The target is a DUF6265 family protein from an unclassified Flavihumibacter, possibly a single domain of that protein.

Target sequence: MKTILILTCLFFASFNILESEGVRQTKKDITRLLNLEGLWARSTAKGERYEEWKKTGAENLMGNVYSIKGGDTIVSERINLGRKQQQIVYVATVEDQNEKKPVAFFLTRAEKNKYVFENPTHDYPKRIVYEFISIDSLHAWVDGGEQDPGKRVNYYFKRLK

Starting binder sequence: MFSEEEIKKLARQFVEDFREVVGEHADRIYEILVRLMRENPEATSEADLFALFRQAIKEAAAQ

The two are predicted to dock like this:
């Protein structure tokens, strides 16, 4: 019996286990992120601001960031959030720019209620965080990532729907 | 272990599949990822390769 053959079989078994665990965790993370679905509002000195999320697939959501001014809806940002190739990707497109390209962020840290999206090559923000305080309360922020975490803007949302 | 041809193919595939992340840094991130894969021949799982890809992005940003 060749010792090399036995070692080879053990190596493949270990490799398959590690890949399966990573796939399950990513699916759990996107499934929990589906709790974004609905309408969220935050109050500002200039009025209400909205973030509305709709499921667009089993592992995908589309978000719209908007305000209402004089009865008109003013969309400032569109977001696609979904699982792609065992990664979770947050893709933001700022409205009103013909030459503006989407900017995407990888999910780099995930806890049951806190999700961190990062792109170190983007100027600002480099990091986007969504933290569910409850089913109806969301603390989000953006900042300058590891290099400038203090350049932070906080958003406190309540669910309307 | 990946061959040299497999390393270049995988690194290009990562950069192209995540074009919206890498943006105008695509070529620089590609070159860094190729180097990291050469330096880490035991990194063969999808999770390992993605960790190297995230490291390549981080290195590109530090320049």
């Amino acid at each position: 019996m060749k010792t090399i053959l036995i070692l080879t079989c053990l190596f493949f078994a270990s490799f398959n286990i590690l890949e399966s665990e990573g796939v399950r965790q990513t699916k759990k993370d996107i499934t929990r992120l589906l709790n974004l679905e609905g309408l969220w509002a935050r109050s500002t000195a200039k009025g209400e601001r909205y973030e509305e999320w709709k499921k667009t697939g089993a592992e995908n959501l589309m978000g719209n960031v908007y305000s209402i001014k004089g009865g008109d809806t003013i969309v400032s940002e569109r977001i696609n959030l979904g699982r792609k190739q065992q990664q979770i990707v947050y893709v933001a497109t700022v409205e009103d720019q013909n030459e503006k390209k989407p900017v995407a962020f990888f999910l780099t840290r995930a806890e049951k209620n806190k999700y961190v999206f990062e792109n170190p090559t983007h100027d600002y923000p480099k990091r986007i965080v969504y933290e569910f305080i409850s089913i109806d309360s969301l603390h989000a922020w953006v900042d300058g990532g590891e290099q400038d975490p203090g350049k932070r803007v906080n958003y406190y949302f309540k669910r309307l729907k | 272990m990946f061959s040299e041809e497999e390393i270049k193919k995988l690194a290009r595939q990562f950069v192209e599949d995540f074009r919206e992340v890498v943006g105008e840094h695509a070529d620089r991130i590609y070159e860094i990822l190729v180097r990291l894969m050469r330096e880490n021949p035991e990194a063969t799982s999808e999770a390992d390769l993605f960790a190297l890809f995230r490291q390549a992005i981080k290195e590109a940003a530090a320049q």

Every effect reported here rests on a computed assessment of a predicted interface, so neither structures nor outcomes are measured.

The first variant, E16D, is predicted to be tolerated, performing about as well as the starting design. Position 16 lies in the binder's first helix and makes no persistent contact with the target as either glutamate or aspartate. Shortening the side chain while keeping its charge appears to matter little here, and the starting design remains the baseline.

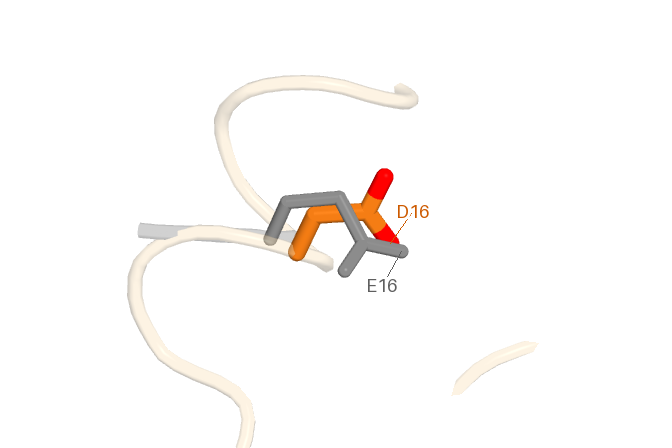
E16D is shown with no target residue near enough to draw; in the close-ups, the old side chain is gray, the new one orange and target residues blue. These views use one predicted model apiece and draw its polar contacts as dashes; the discussion ignores those that don't recur across predictions.

R54I, in the third helix, is strongly disfavored by the calculation. In the baseline, the binder's R54 hydrogen bonds to target Q87 and to the backbone of target L107. Isoleucine has no polar group to replace either bond, and the variant cannot be placed on the target with confidence. These bonds may help to hold the starting design in position.

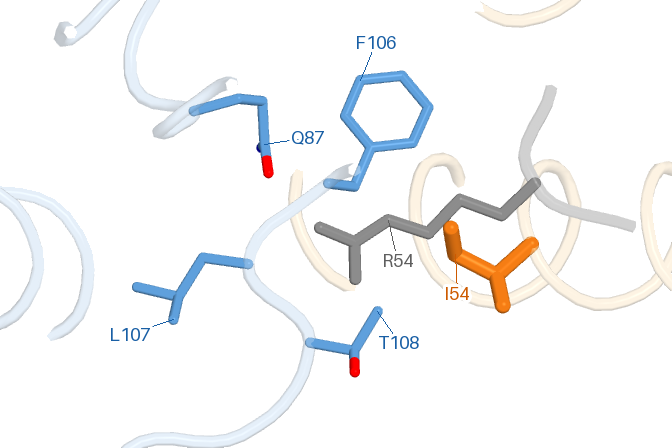
R54I is shown with target Q87, F106, L107 and T108.

I57M, also in the third helix, gives a poorer predicted binder. Methionine rests against target F106 and P120 as isoleucine does, but the pose shifts. The binder's E20 exchanges its backbone hydrogen bond with target A104 for packing against that residue and a salt bridge to target K84, while the binder's K58 reaches target P120. The new contacts apparently do not compensate for the rearrangement, and the baseline stands.

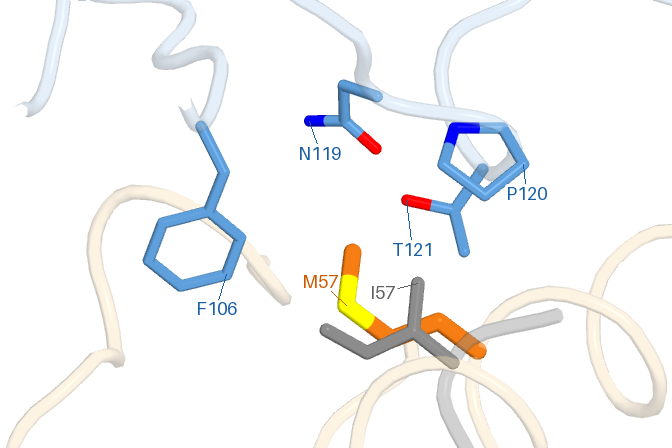
I57M is shown with target F106, N119, P120 and T121.

The combination of S45L, E46L and F53E has a large negative predicted effect and yields no reliable pose. In the baseline, the binder's S45 sits in a loop without lasting target contact. In its third helix, E46 lies against target Q86 and F53 against target F106. Putting a charge beside that aromatic ring is a plausible cause, although the three substitutions cannot be separated.

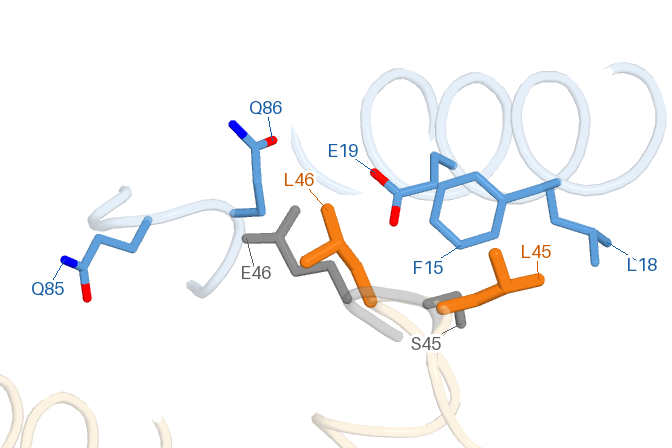
E46L and S45L are shown near target F15, L18, E19, Q85 and Q86, with the variant overlaid on the baseline pose.

Together, D17R, E20G and S45D are predicted to be severely damaging, and the binder's placement becomes uncertain. In the baseline's first helix, D17 hydrogen bonds to target Q85 and, through its backbone, to target K84, while E20 makes a backbone hydrogen bond with target A104. Arginine brings positive charge near the target lysine, and glycine tends to loosen a helix. Either could disturb this edge of the interface, and a contribution from the loop substitution cannot be excluded.

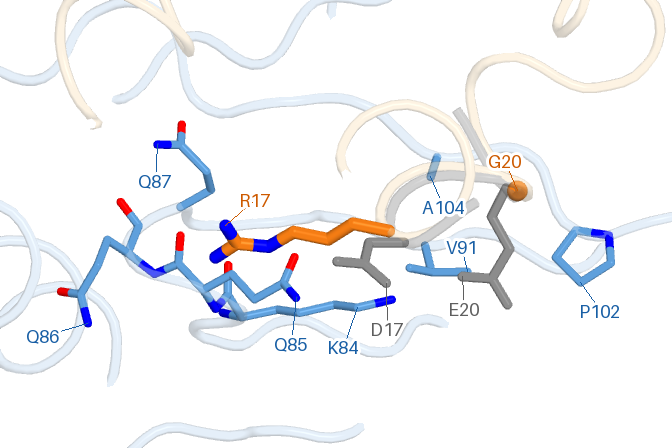
D17R and E20G are shown near target K84, Q85, Q86, Q87, V91, P102 and A104, with the variant overlaid on the baseline pose.

F18W is about level with the baseline by the score. This first-helix phenylalanine touches target K84, Q85 and F106, and the larger tryptophan extends to target Q87 and V89 as well. However, the hydrogen bond from the binder's D17 to target Q85 disappears, which may offset the wider coverage. The site accommodates either ring, and F18 is retained.

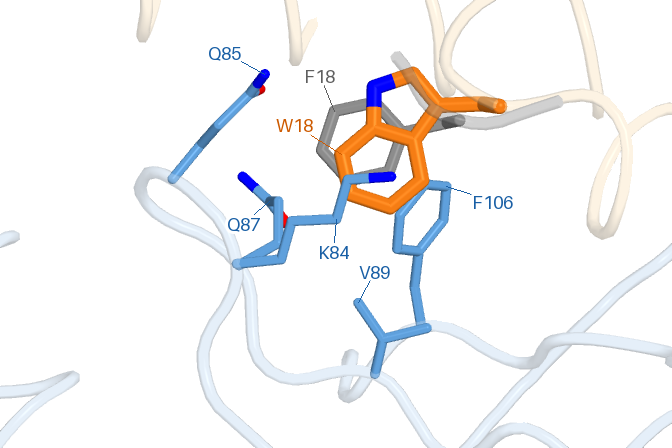
F18W is shown with target K84, Q85, Q87, V89 and F106.

The variant with E46R, I57M and A60V, all in the third helix, is favored by the calculation. The binder's R46 keeps the contact with target Q86 and adds a hydrogen bond to the backbone of target Q85, a role suited to arginine's long reach and donor groups. Its M57 touches target T121 as well as F106 and P120, while position 60 has no sustained contact before or after.

Elsewhere, the binder's E20 gains a salt bridge to target K84, and its K58 meets target P120. Hydrogen bonds from the binder's D17, E20 and R54 to target Q85, A104 and Q87, respectively, are lost. Since I57M alone is unfavorable, the gain probably depends on one or both of its companions, but neither is tested alone. All three substitutions enter the baseline.

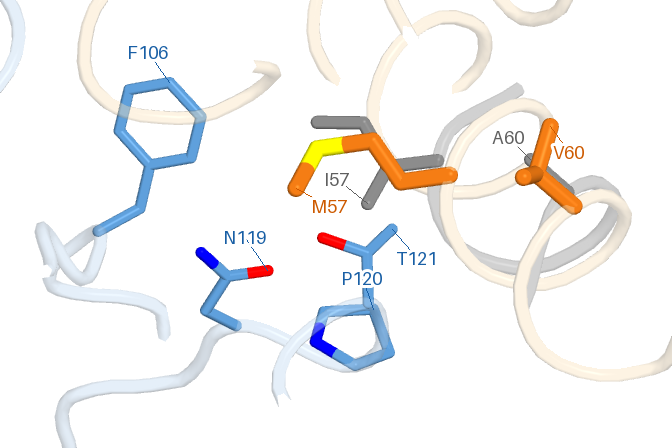
I57M and A60V are shown with target F106, N119, P120 and T121.

Adding D17E, F53M and R54Q produces a variant that is inferior by the score. The binder's positions 17 and 53 keep their respective partners, target Q85 and F106, but Q54 only grazes target T108, against which arginine rests. The binder's F18 also loses target Q85, while its V60 reaches target T121. Looser packing at 54 and the missing ring at 53 are both possible causes, and none of these changes is kept.

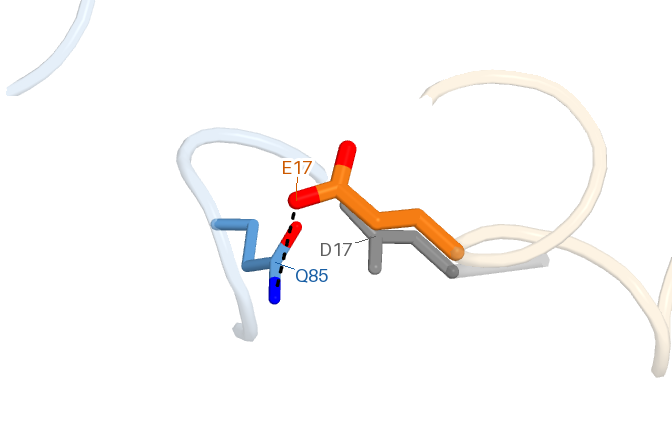
D17E is shown with target Q85.

S3T, Q13K and F53H together have a negative predicted effect. The binder's position 3, in a loop, and position 13, in the first helix, make no regular target contact in either form. H53 still meets target F106, but its smaller, more polar ring may be a weaker partner than phenylalanine. This variant alone cannot assign the loss, and the baseline is unchanged.

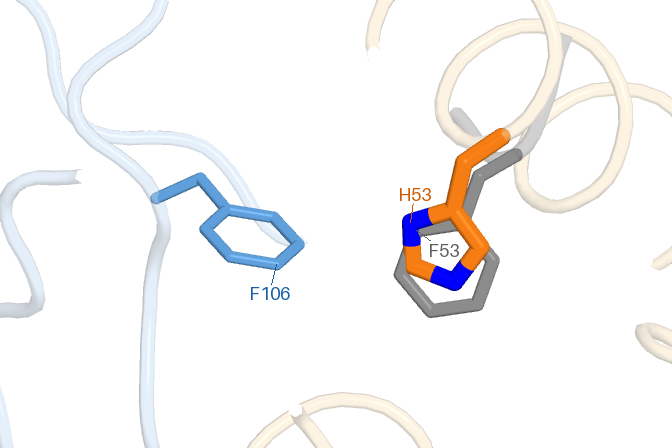
F53H is shown with target F106.

The set V21E, R46M and M57Y makes a far poorer predicted binder, with no dependable pose. In the baseline, the binder's V21 lies against target A104 and F106 and hydrogen bonds through its backbone to target N119, so glutamate would bring charge into a nonpolar patch. Methionine at 46 cannot reproduce arginine's bond to the target Q85 backbone, and tyrosine at 57 may crowd target F106, P120 and T121. Any of these could contribute.

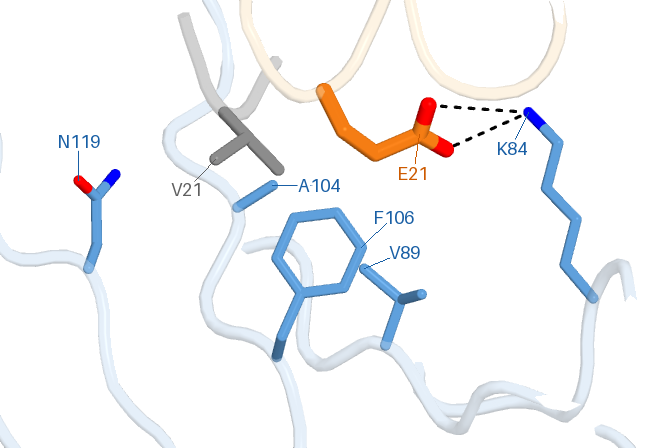
V21E is shown with target K84, V89, A104, F106 and N119.

On its own, F53H is disfavored by the calculation. The contact with target F106 persists, but the binder's R46 loses its hold on target Q85 and Q86. In exchange, the binder's R54 regains a hydrogen bond to target Q87 and its V60 touches target T121. Histidine is thus sufficient to cause a decline, perhaps because a more hydrophobic ring seats the third helix better. F53 stays.

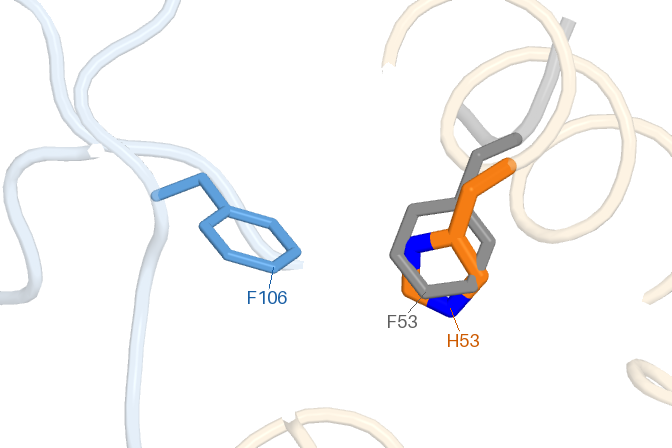
F53H is shown with target F106.

K8E is predicted to be damaging and is not carried forward. Neither lysine nor glutamate at this first-helix position contacts the target consistently, so the contacts do not explain the result. The charge reversal might act through the binder's own fold or its overall charge.

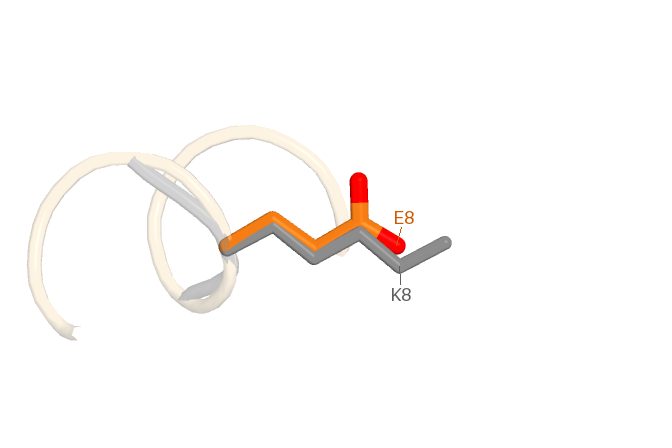
K8E is shown with the old binder overlaid on the new pose and no target residue near enough to draw.

E20M is inferior to the baseline by the score. The binder's E20 forms a salt bridge with target K84 and lies against target A104. Methionine gives up both and touches target V91 instead, which appears to be an inadequate exchange.

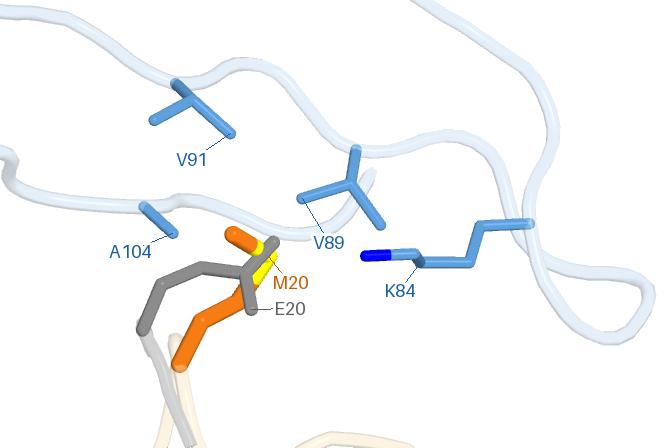
E20M is shown with target K84, V89, V91 and A104.

At the same position, E20F is predicted to be advantageous. Phenylalanine also forfeits the salt bridge, but it preserves the contact with target A104 and adds target V89. The comparison with methionine suggests that hydrophobicity alone is insufficient, and that a broad, rigid ring is better shaped to cover these small nonpolar side chains on the target's strands. F20 joins the baseline.

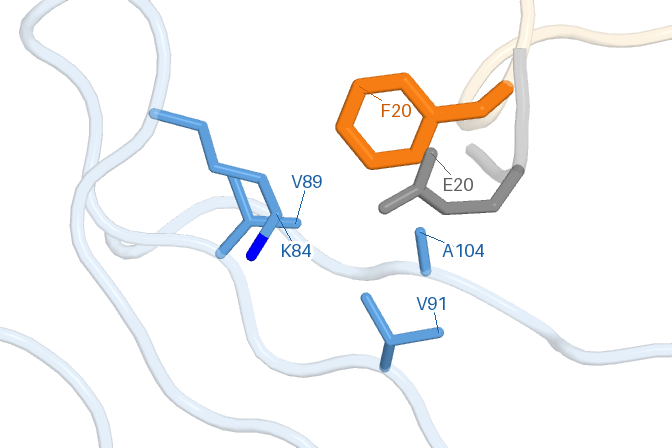
E20F is shown with target K84, V89, V91 and A104.

For F53L, R54T and K58P in combination, the predicted effect is strongly negative, and no trustworthy pose emerges. In the baseline, the binder's F53 meets target F106 and its R54 meets target T108, while its K58 touches target P120 and forms a salt bridge with target E146. Proline removes that charge and is likely to distort the third helix, although the shorter side chains at 53 and 54 may share responsibility.

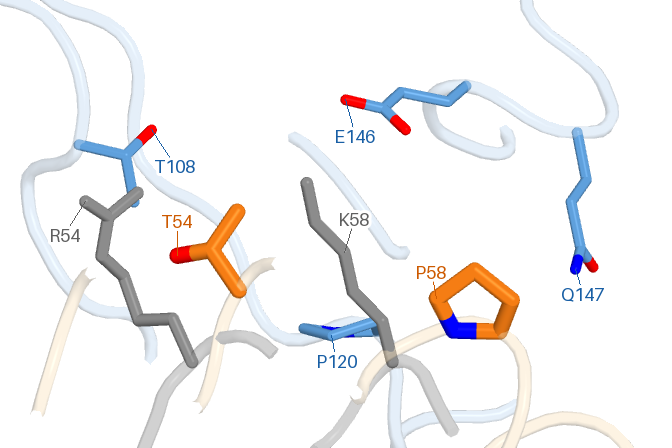
R54T and K58P are shown near target T108, P120, E146 and Q147, with the variant overlaid on the baseline pose.

Applied to the baseline containing F20, F53H again gives a poorer predicted binder. Histidine remains against target F106, while the binder's M57 gains target N119 and its K58 loses target P120. The surrounding changes differ from those in the earlier test, which suggests that the common cause is the histidine's own fit against the target ring.

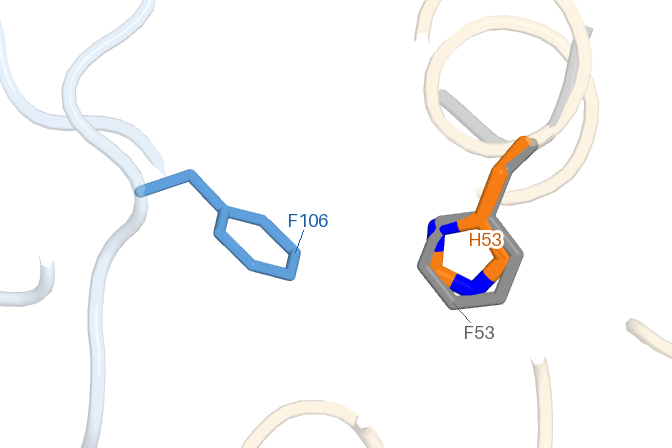
F53H is shown with target F106.

R54I, introduced into the present baseline, is superior by the score. Here the binder's R54 merely rests against target T108, without the hydrogen bonds it makes in the starting design. Isoleucine keeps that contact and adds target F106, and the binder's M57 reaches target N119. The same substitution is strongly disfavored in the starting design, so its value depends on context: once arginine no longer supplies polar anchors, a branched hydrophobic side chain seems to use the space better. I54 is carried forward.

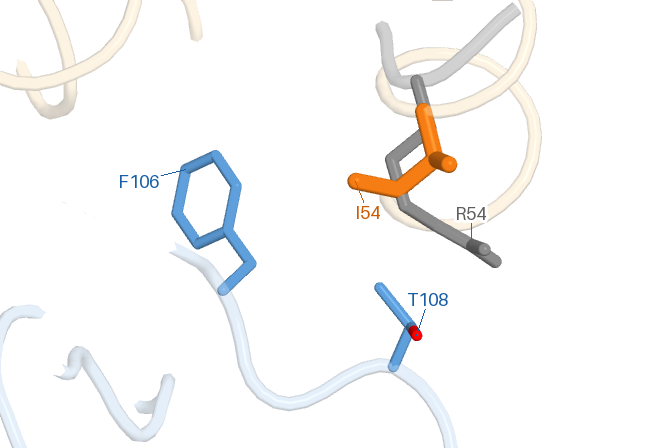
R54I is shown with target F106 and T108.

D17T is disfavored by the calculation. Aspartate and threonine both lie against target Q85, so the contacts offer no clear explanation. Losing negative charge near target K84, or placing a β-branched residue in the first helix, might account for it. D17 is retained.

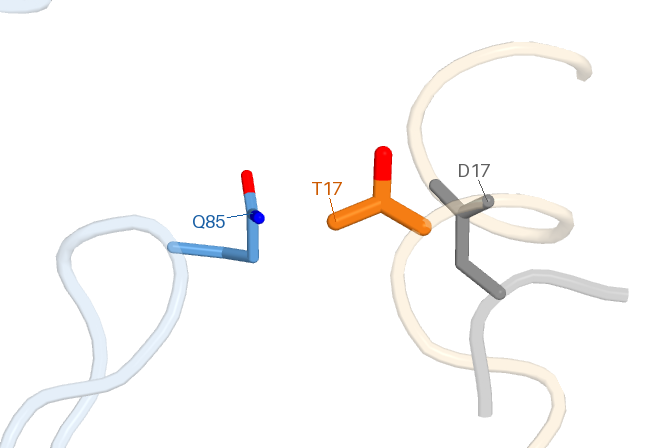
D17T is shown with target Q85.

The best design overall carries E20F, E46R, R54I, I57M and A60V. It is a far better predicted binder than the starting design, and its interface is modelled with confidence.

Final binder sequence: MFSEEEIKKLARQFVEDFRFVVGEHADRIYEILVRLMRENPEATSRADLFALFIQAMKEVAAQ

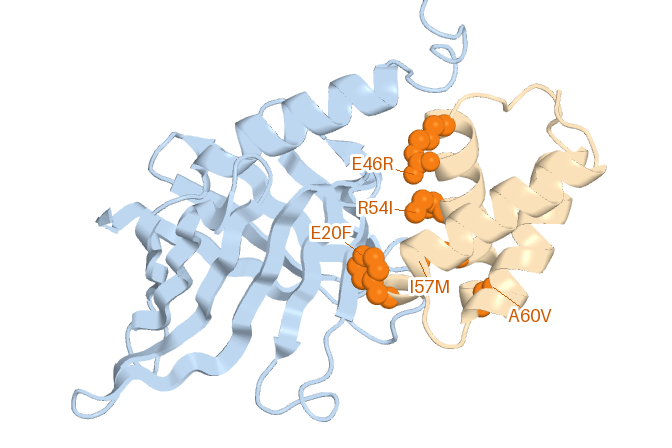
The final complex is shown with the target in pale blue, the binder in pale orange and the side chains that differ from the start as orange spheres.

The predictions favor a binder that surrounds target F106 with hydrophobic side chains, supplied here by F18, V21, F50, F53, I54 and M57. Phenylalanine is preferred to histidine at binder position 53, whereas position 18 accepts phenylalanine or tryptophan. Position 20 benefits from an aromatic ring over target V89 and A104, a role that methionine does not fill. Isoleucine at 54 and methionine at 57 are favored only in the company of other substitutions.

At the margins, the favored design keeps polar partners: the binder's D17 beside target Q85, its R46 hydrogen bonded to target Q86 and the Q85 backbone, and its K58 paired with target E146. The binder's H25 and A61 lie against target T121 and P120, respectively. The predictions argue against threonine at 17, glutamate at 8, and removing arginine at 54 while it still makes hydrogen bonds. They also suggest avoiding negative charge at 21 or 53 and glycine or proline in the contacting helices, although that evidence comes only from combined substitutions.